Side-chain swaps in a minibinder against a response regulator receiver

The target was a response regulator receiver from Bacteria candidate phyla.

Target sequence: MKAQLSISPCQRITWDKNMKKVLIIDDDLSILEAMKLAVEMHGYQVVTLSNAEDAEARVIQVKPDIVLLDVLLSGIDGRDIAYKIKKDPNTKTIPVIMLSASPQTDRSSRDFGADDFLAKPFELHELFKLIDKYLKV

Starting minibinder sequence: SPSPALVRFHRAARHAQRWAEAAGDDELAHALYSRLPESFEETVREDRAAGATTPEEQAHEDEYLARLRAYVDSGDPRDLERATRFADRVLQ

Predicted starting complex, target first:
């Protein structure tokens, strides 16, 4: 996505080409906004996606360092998206963390190729710990 | 019907508040909220350009933004309460 943002001098965002990029996929715009704020505050670049039908193409376009993917997306099972990411040679190395309200989806998410999972509701330190696990060397 | 941006951002603020309360950390709440006004204003601008809101909804958006900015500027929990109570009333 090409952003055309007017950024005031007092709020200038400094781009660091070494900054890791997190893609968050969830059709709930409120949690997307909240997670974006929290993850950016923690020190990562964030791209959000609310339309799950575009997910595979957007992952290729964005080239994120990690994907946070909600299991329950309107009309789409997020686990099917995880499966497709892990089968595609262009994206299969990208870590995928599933966000789930049910412990039983944690097990099935690994069957679809997800690298990890985070149960809702979660604390911010749990979210950051998982992201850092995959992105901090 | 309420402003879509107001619904979205009030609920986002509620998530941030729950995280800060769970951590017992008012400074975390303020830090999370400090980014909301810019994103809210941008969304409101886009919605208005698209003709998606009424004058009444726009007045609610303006009042909410003013209250969010007051909290960001002051760090005073009472200003946060004023913003959340306003949004709760509008969305009820």
């Amino acid at each position: 996505m090409k952003a055309q943002l007017s950024i005031s001098p007092c709020q200038r965002i400094t781009w660091d080409k070494n900054m890791k990029k997190v893609l968050i996929i969830d059709d709930d715009l409120s949690i997307l906004e909240a997670m974006k704020l929290a993850v950016e505050m923690h020190g990562y670049q964030v791209v959000t996606l609310s339309n799950a039908e575009d997910a595979e193409a957007r992952v290729i376009q964005v080239k994120p360092d990690i994907v946070l993917l909600d299991v329950l997306l309107s009309g789409i099972d997020g686990r099917d998206i995880a499966y497709k990411i892990k089968k595609d040679p262009n994206t299969k190395t990208i870590p995928v963390i599933m966000l789930s309200a049910s412990p039983q989806t944690d097990r099935s998410s690994r069957d679809f190729g997800a690298d990890d999972f985070l149960a809702k509701p979660f604390e911010l330190h749990e979210l950051f710990k998982l992201i850092d696990k995959y992105l901090k060397v | 019907s309420p402003s879509p941006a107001l619904v979205r951002f009030h609920r986002a603020a509620r998530h941030a508040q729950r995280w800060a309360e769970a951590a017992g950390d008012d400074e975390l709440a303020h830090a999370l909220y400090s980014r909301l006004p810019e994103s809210f204003e941008e969304t409101v601008r886009e919605d208005r350009a698209a003709g998606a809101t009424t004058p009444e909804e726009q007045a609610h958006e303006d009042e909410y933004l003013a209250r969010l900015r007051a909290y960001v500027d002051s760090g005073d929990p009472r200003d946060l309460e004023r913003a959340t109570r306003f949004a709760d009333r509008v969305l009820q």

All structures and binding effects described here were computed, and none was measured.

1. Variant V7K, H15T, L28V showed a large loss in predicted affinity relative to the starting sequence. In the binder's first helix, H15 had rested against target S30, I31 and A34, whereas the smaller threonine reached only A34. Nearby, binder W19 lost contact with target I31. In the second helix, V28 only grazed target M41, which leucine had covered, while position 7 gave up a marginal contact with target S30. The shorter side chains at 15 and 28 probably left the interface underfilled, and the starting design remained the parent sequence.

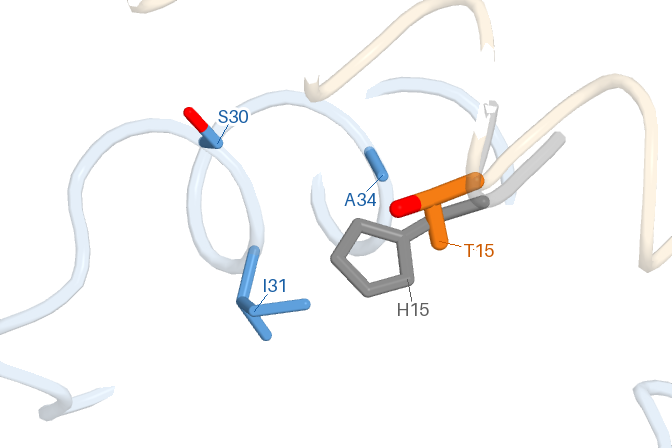
H15T beside target S30, I31 and A34, with the old side chain in gray, the new one in orange and target residues in blue. Here and below, any dashes link polar atoms that lie close in one sampled model; the discussion ignores those that don't recur across predictions.

2. Judged against the parent sequence, R11N, W19R and L32I conferred greatly diminished predicted binding. The variant could not be placed reliably on the target. Binder W19 had lain against target I31, A34, M35, F122 and L124 and hydrogen-bonded to the backbone of F122. A charged arginine would suit this nonpolar patch poorly, making it the likeliest cause. However, binder L32 had also engaged target A38 and M41, and binder R11 had brushed target S30.

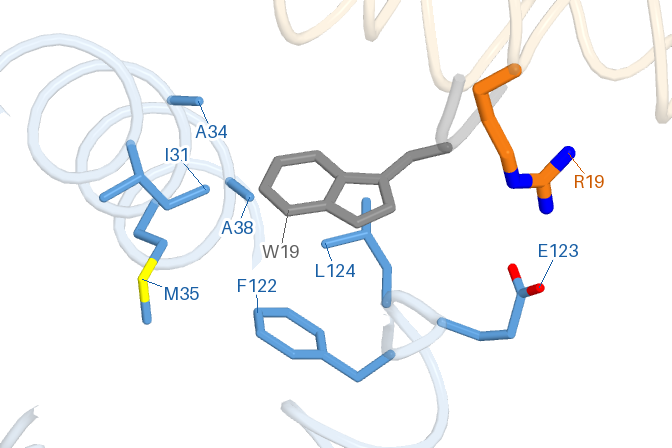
W19R laid onto the parent's pose, with target residues including I31, M35, F122 and L124.

3. The F9N, E38T variant was predicted to lose affinity. The ring of F9, in the binder's first helix, had leaned on target E33, and asparagine replaced this packing with a hydrogen bond. Binder position 38 had no lasting contact in either form. An exposed hydrogen bond, which competes with water, may have been poor compensation for the ring.

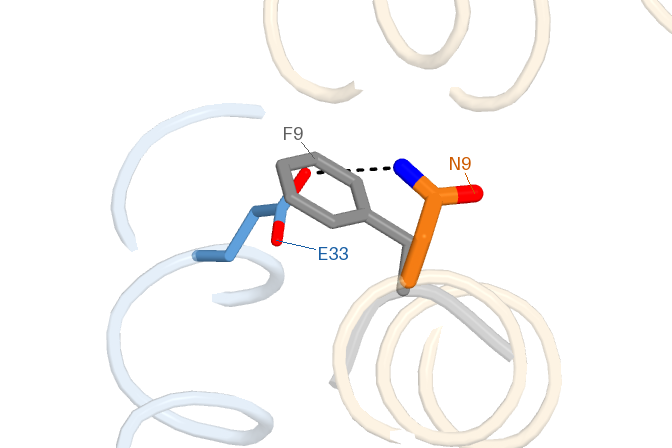
F9N beside target E33.

4. Variant A12M, E42K showed a large drop in computed affinity. No dependable bound arrangement emerged. A12, in the binder's first helix, had sat close against target S30 and E33, where a long methionine would plausibly hold the helices apart. Binder E42 had made no regular contact, although an effect of reversing its charge could not be excluded.

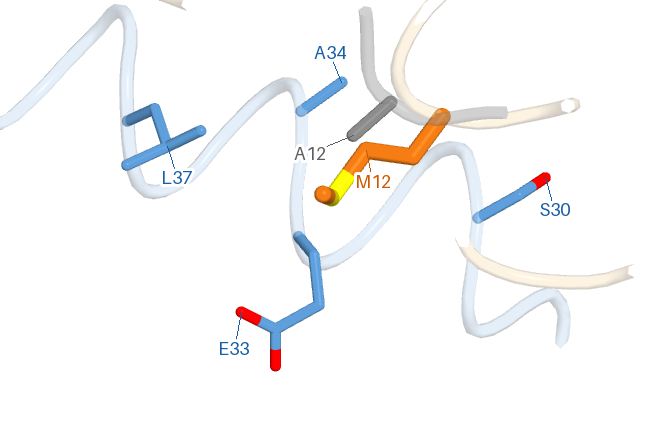
A12M with target S30, E33, A34 and L37.

5. Compared with the parent sequence, Y33K, A52L and T84D greatly weakened predicted binding. The variant's placement was uncertain, and the contacts offered no explanation, since these binder positions, in the second helix, a loop and the fourth helix respectively, had all been clear of the target. The swaps may have disturbed the binder's own fold.

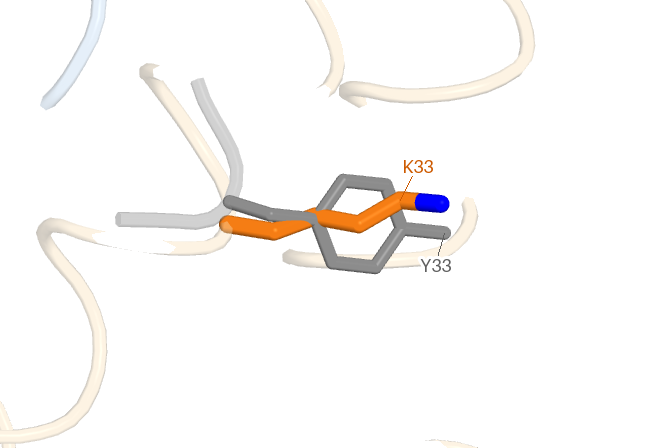
Y33K, with no target residue close enough to be drawn.

6. The R8H, E42D variant was expected to lose affinity. Histidine at position 8, in the binder's first helix, preserved the contact with target L29 and the backbone hydrogen bond to target S30, but not arginine's salt bridge with target E33. Binder position 42 stayed out of the interface. The loss was consistent with histidine being too short and too weakly charged to pair with the glutamate.

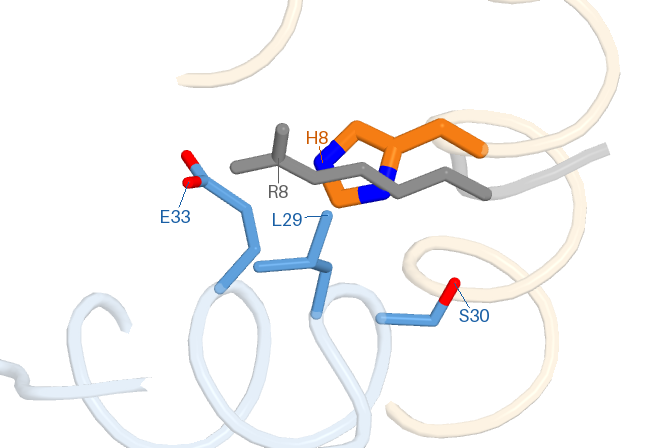
R8H with target L29, S30 and E33.

7. Variant R11L, L32V, E38I suffered a large loss in modelled affinity. Binder L32 had spanned target A38 and M41, but valine reached only M41. Binder L11 made fuller contact with target S30 than arginine had, while binder R8 lost its backbone hydrogen bond to that serine. Binder I38 made no lasting contact. A gap over target A38 was a plausible cause, perhaps compounded by the modest helix propensity of β-branched residues.

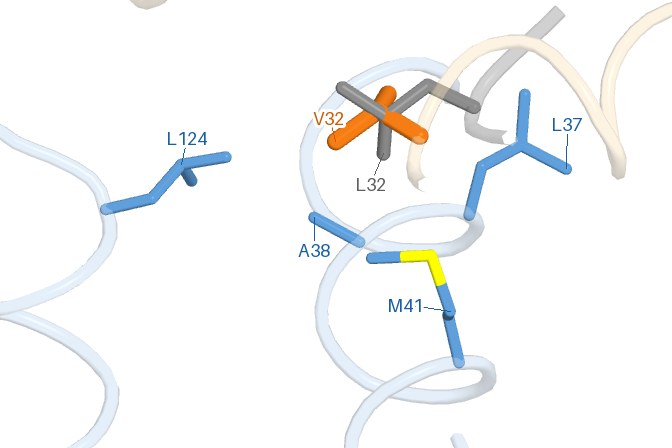
L32V with target L37, A38, M41 and L124.

8. Relative to the parent sequence, H15T and S39Y conferred much poorer predicted binding. The complex could not be modelled with confidence. The swaps removed both the histidine that covered target S30, I31 and A34 and the serine, in the binder's second helix, that hydrogen-bonded to target E33. Threonine may have been too small for its site, or tyrosine too bulky for its own.

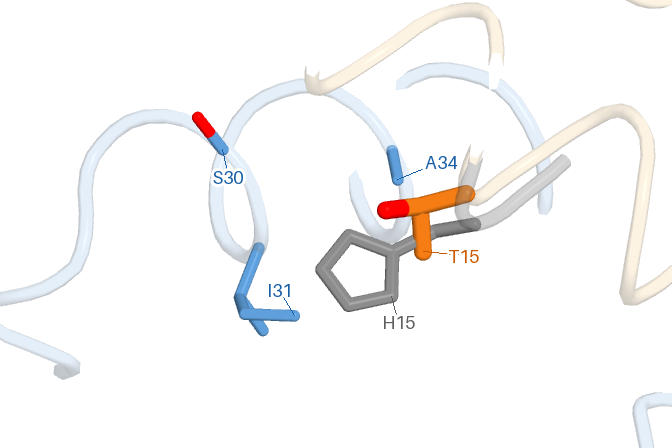
H15T with target S30, I31 and A34.

9. The P2R, S39R variant was predicted to gain affinity. Where binder S39 had offered a hydrogen bond to target E33, arginine formed a salt bridge and also lay along target K36 and L37. Its charge and reach suited this acidic site, although position 2, in a binder loop with no regular target contact, could have contributed indirectly. Both swaps were carried forward into the parent sequence.

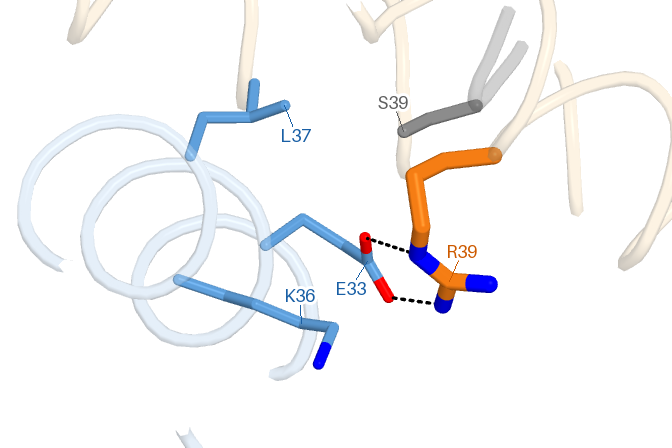
S39R with target E33, K36 and L37.

10. Variant V7Q, H15T showed a large loss in predicted affinity against the new parent. Threonine again touched only target A34, and binder Q7 lost valine's faint contact with target S30. Binder W19 no longer met target I31, and binder R8 lost its backbone hydrogen bond, while a new salt bridge between binder R11 and target D28 evidently did not compensate. H15T had now accompanied large losses with different partner swaps, which implicated it without isolating it.

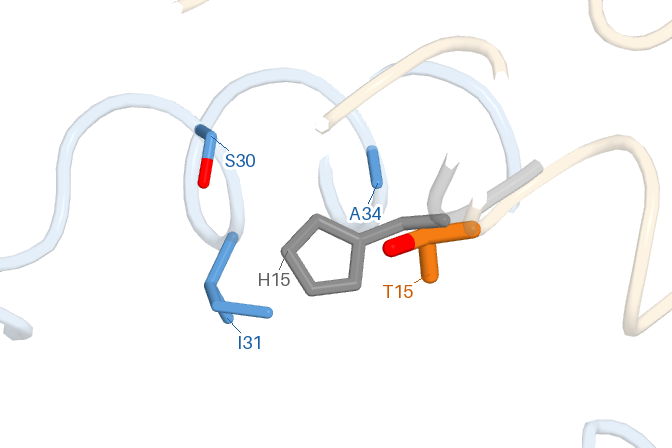
H15T alongside target S30, I31 and A34.

11. Judged against the parent sequence, R8Q, A12S and L36E sharply diminished computed binding. No reliable pose was found. In this parent, binder R8 had contacted target L29, S30 and E33, binder A12 had fitted against target S30 and A34, and binder L36 had skimmed target L37. Removing a positive charge and adding a negative one near target E33 was probably unfavorable, as might be a hydroxyl in the tight space at position 12.

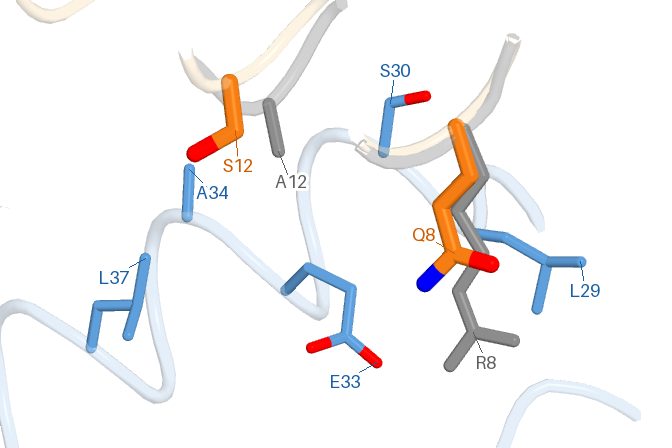
R8Q and A12S laid onto the parent's pose, with target L29, S30, E33, A34 and L37.

12. The R8K, L32R variant was expected to lose much of the parent's affinity. Its position on the target was unresolved. Lysine conserved the charge at binder position 8, whereas arginine at 32 put a charge where leucine had nestled among target A38, M41 and L124. The latter swap seemed the more disruptive, given those nonpolar surroundings.

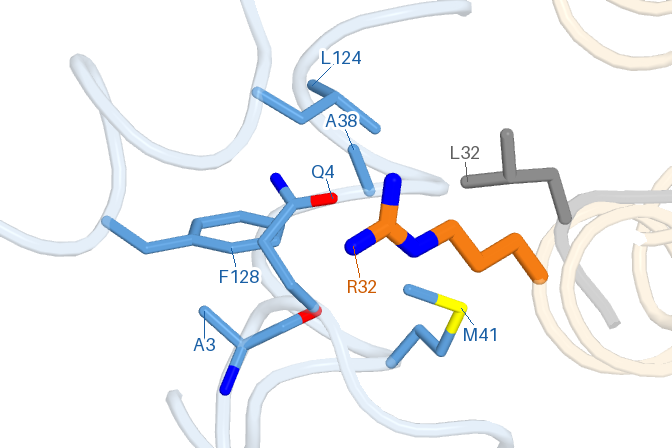
L32R laid onto the parent's pose, with target residues including A38, M41 and L124.

13. Variant R11K, A16L, P37A showed a gain in predicted affinity. In the binder's first helix, L16 reached target A34, which alanine had not, and K11 settled against target S30 more fully than arginine. Binder A37 made no steady contact, but replacing proline may have regularized the second helix, where L36 now packed against target L37. These changes apparently outweighed the loss of binder R8's backbone hydrogen bond and of contacts from binder L28 and L32 to target M41 and L124, respectively. All three swaps entered the parent sequence.

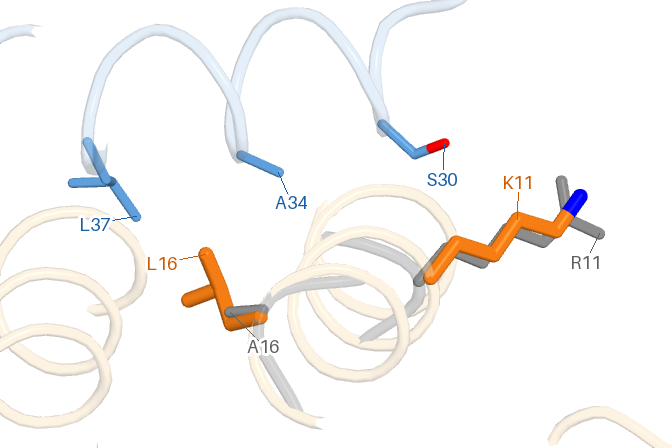
R11K and A16L with target S30, A34 and L37.

14. Compared with that parent, W19I and L32I greatly reduced modelled binding. Binder I19 retained only target L124 from tryptophan's broad patch and could not supply the side-chain hydrogen bond to the backbone of target F122. Binder H15 lost target A34 and binder R35 lost its salt bridge to target E40, although binder R8 regained its backbone hydrogen bond. Since binder I32 still met target A38 and M41, the evidence pointed mainly to position 19, where hydrophobicity alone seemed insufficient.

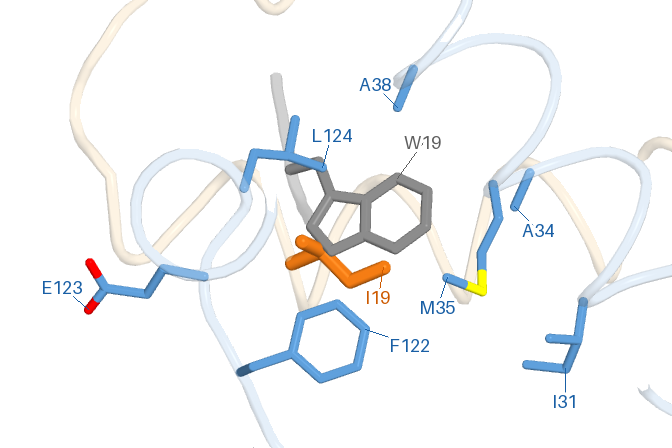
W19I with target residues including I31, A34, M35, F122 and L124.

15. The L16I, R35L variant was predicted to keep roughly the parent's affinity. Binder I16 only brushed target A34 and L37. In the binder's second helix, L35 kept arginine's contact with target M41 but gave up target L37 and the salt bridge with target E40. That ion pair therefore appeared dispensable, perhaps because it was exposed to solvent. Neither swap was retained.

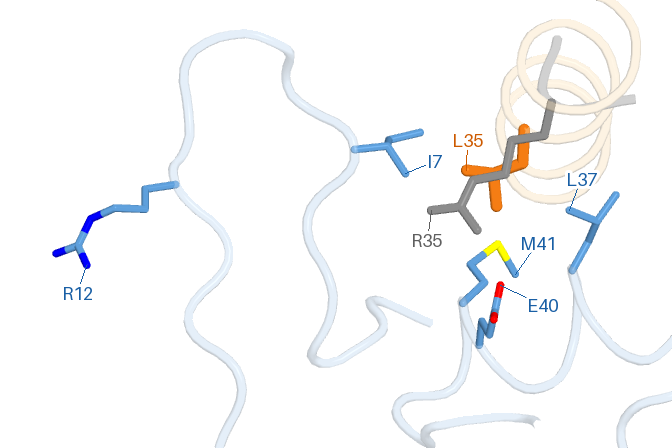
R35L with target residues including L37, E40 and M41.

16. Variant A31E, Y33L showed a gain in computed affinity. Both swaps lay in the binder's second helix, where E31 touched target M41 as alanine had, and position 33 remained away from the target. Binder L28 recovered its contact with target M41 and binder R8 its backbone hydrogen bond to target S30. Binder R39 moved away from the like charge of target K36, while binder R35 lost its salt bridge. The benefit may thus have come from a subtle reseating of the helices. Both swaps were carried forward.

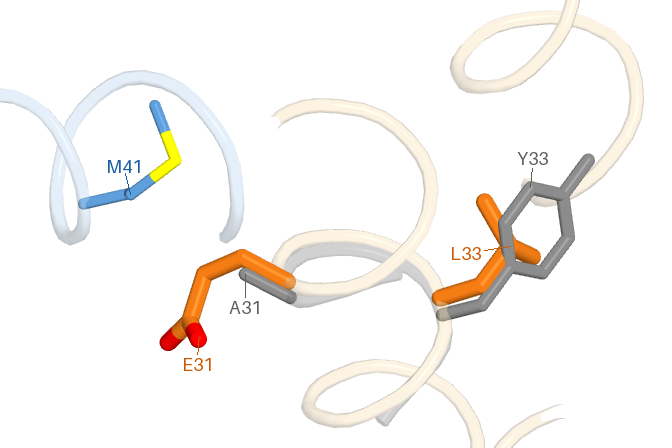
A31E and Y33L, with target M41.

17. Judged against the updated parent sequence, R8F and F9Y conferred diminished predicted binding. Binder F8 lay against target L29, S30 and E33 without the salt bridge or backbone hydrogen bond, while binder Y9 still leaned on target E33. Binder A23, D25 and L28 picked up target E123, H125 and L124, respectively, but binder H15 lost target A34, and binder W19 lost target I31 and its hydrogen bond. Removing the arginine may have let the first helix slip.

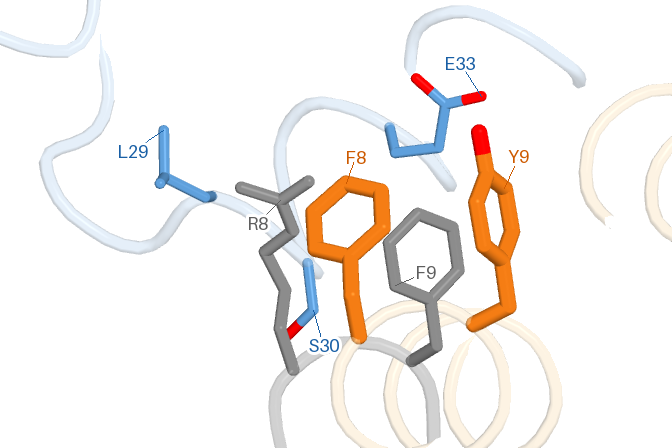
R8F and F9Y with target L29, S30 and E33.

18. The F9Y, L33F, R39S variant was expected to hold about the same affinity as the parent. Binder Y9 added a hydrogen bond to its packing on target E33, binder S39 made a hydrogen bond in place of arginine's salt bridge to that residue, and binder F33 stayed clear of the target. The tyrosine may have offset the missing charge, or R39 may have mattered little here. Its apparent tolerance also suggested that R8F had driven the preceding loss. The parent was unchanged.

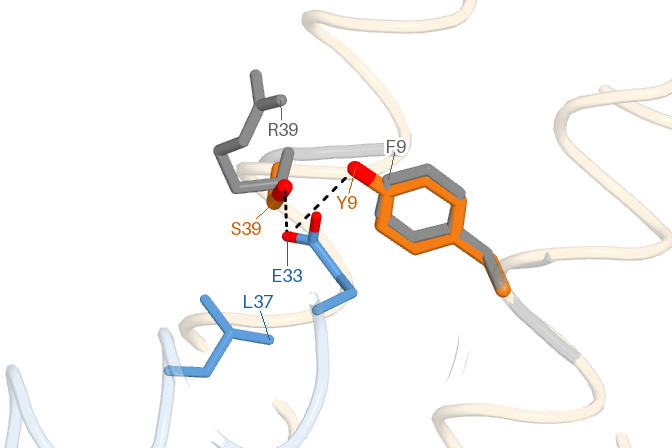
R39S and F9Y with target E33 and L37.

The best design was the product of variant 16, carrying P2R, R11K, A16L, A31E, Y33L, P37A and S39R. It was predicted to bind far better than the starting minibinder, with a confidently modelled interface.

Final sequence: SRSPALVRFHKAARHLQRWAEAAGDDELAHELLSRLAERFEETVREDRAAGATTPEEQAHEDEYLARLRAYVDSGDPRDLERATRFADRVLQ

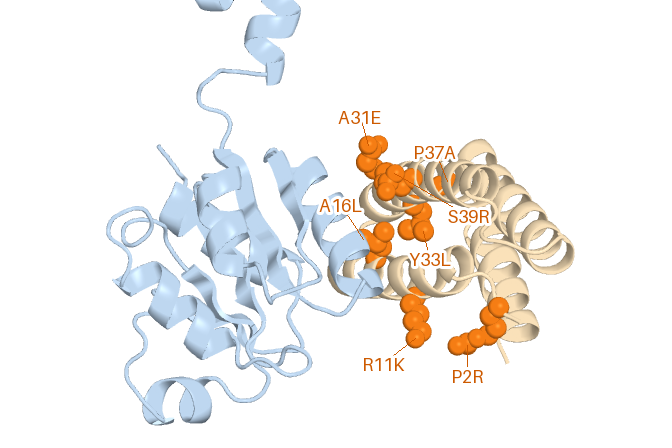
The final complex, with the target in pale blue, the binder in pale orange and side chains that differ from the start as orange spheres.

Because swaps were always made in groups, the preferences of individual positions remained inferences. The predictions favored a binder whose first two helices covered the target's helical surface from L29 to M41, together with F122 and L124. At its center they favored tryptophan at binder position 19, for its breadth and its hydrogen bond to the target backbone, histidine at 15 over target S30, I31 and A34, and a small alanine at 12. Leucines at binder positions 28 and 32 suited the nonpolar surface around target M41 and A38, and leucine at 16 and lysine at 11 accompanied a predicted gain.

Around target E33, the predictions favored arginine at binder position 8 and an aromatic ring at 9, with arginine at 39 or, alongside Y9, serine. The salt bridge to target E40 appeared optional. They disfavored shrinking binder positions 15, 19 or 32, placing a charge at 19 or 32, adding bulk at 12, and replacing R8. Positions away from the interface also called for care, since swaps there accompanied both gains and large losses in predicted binding.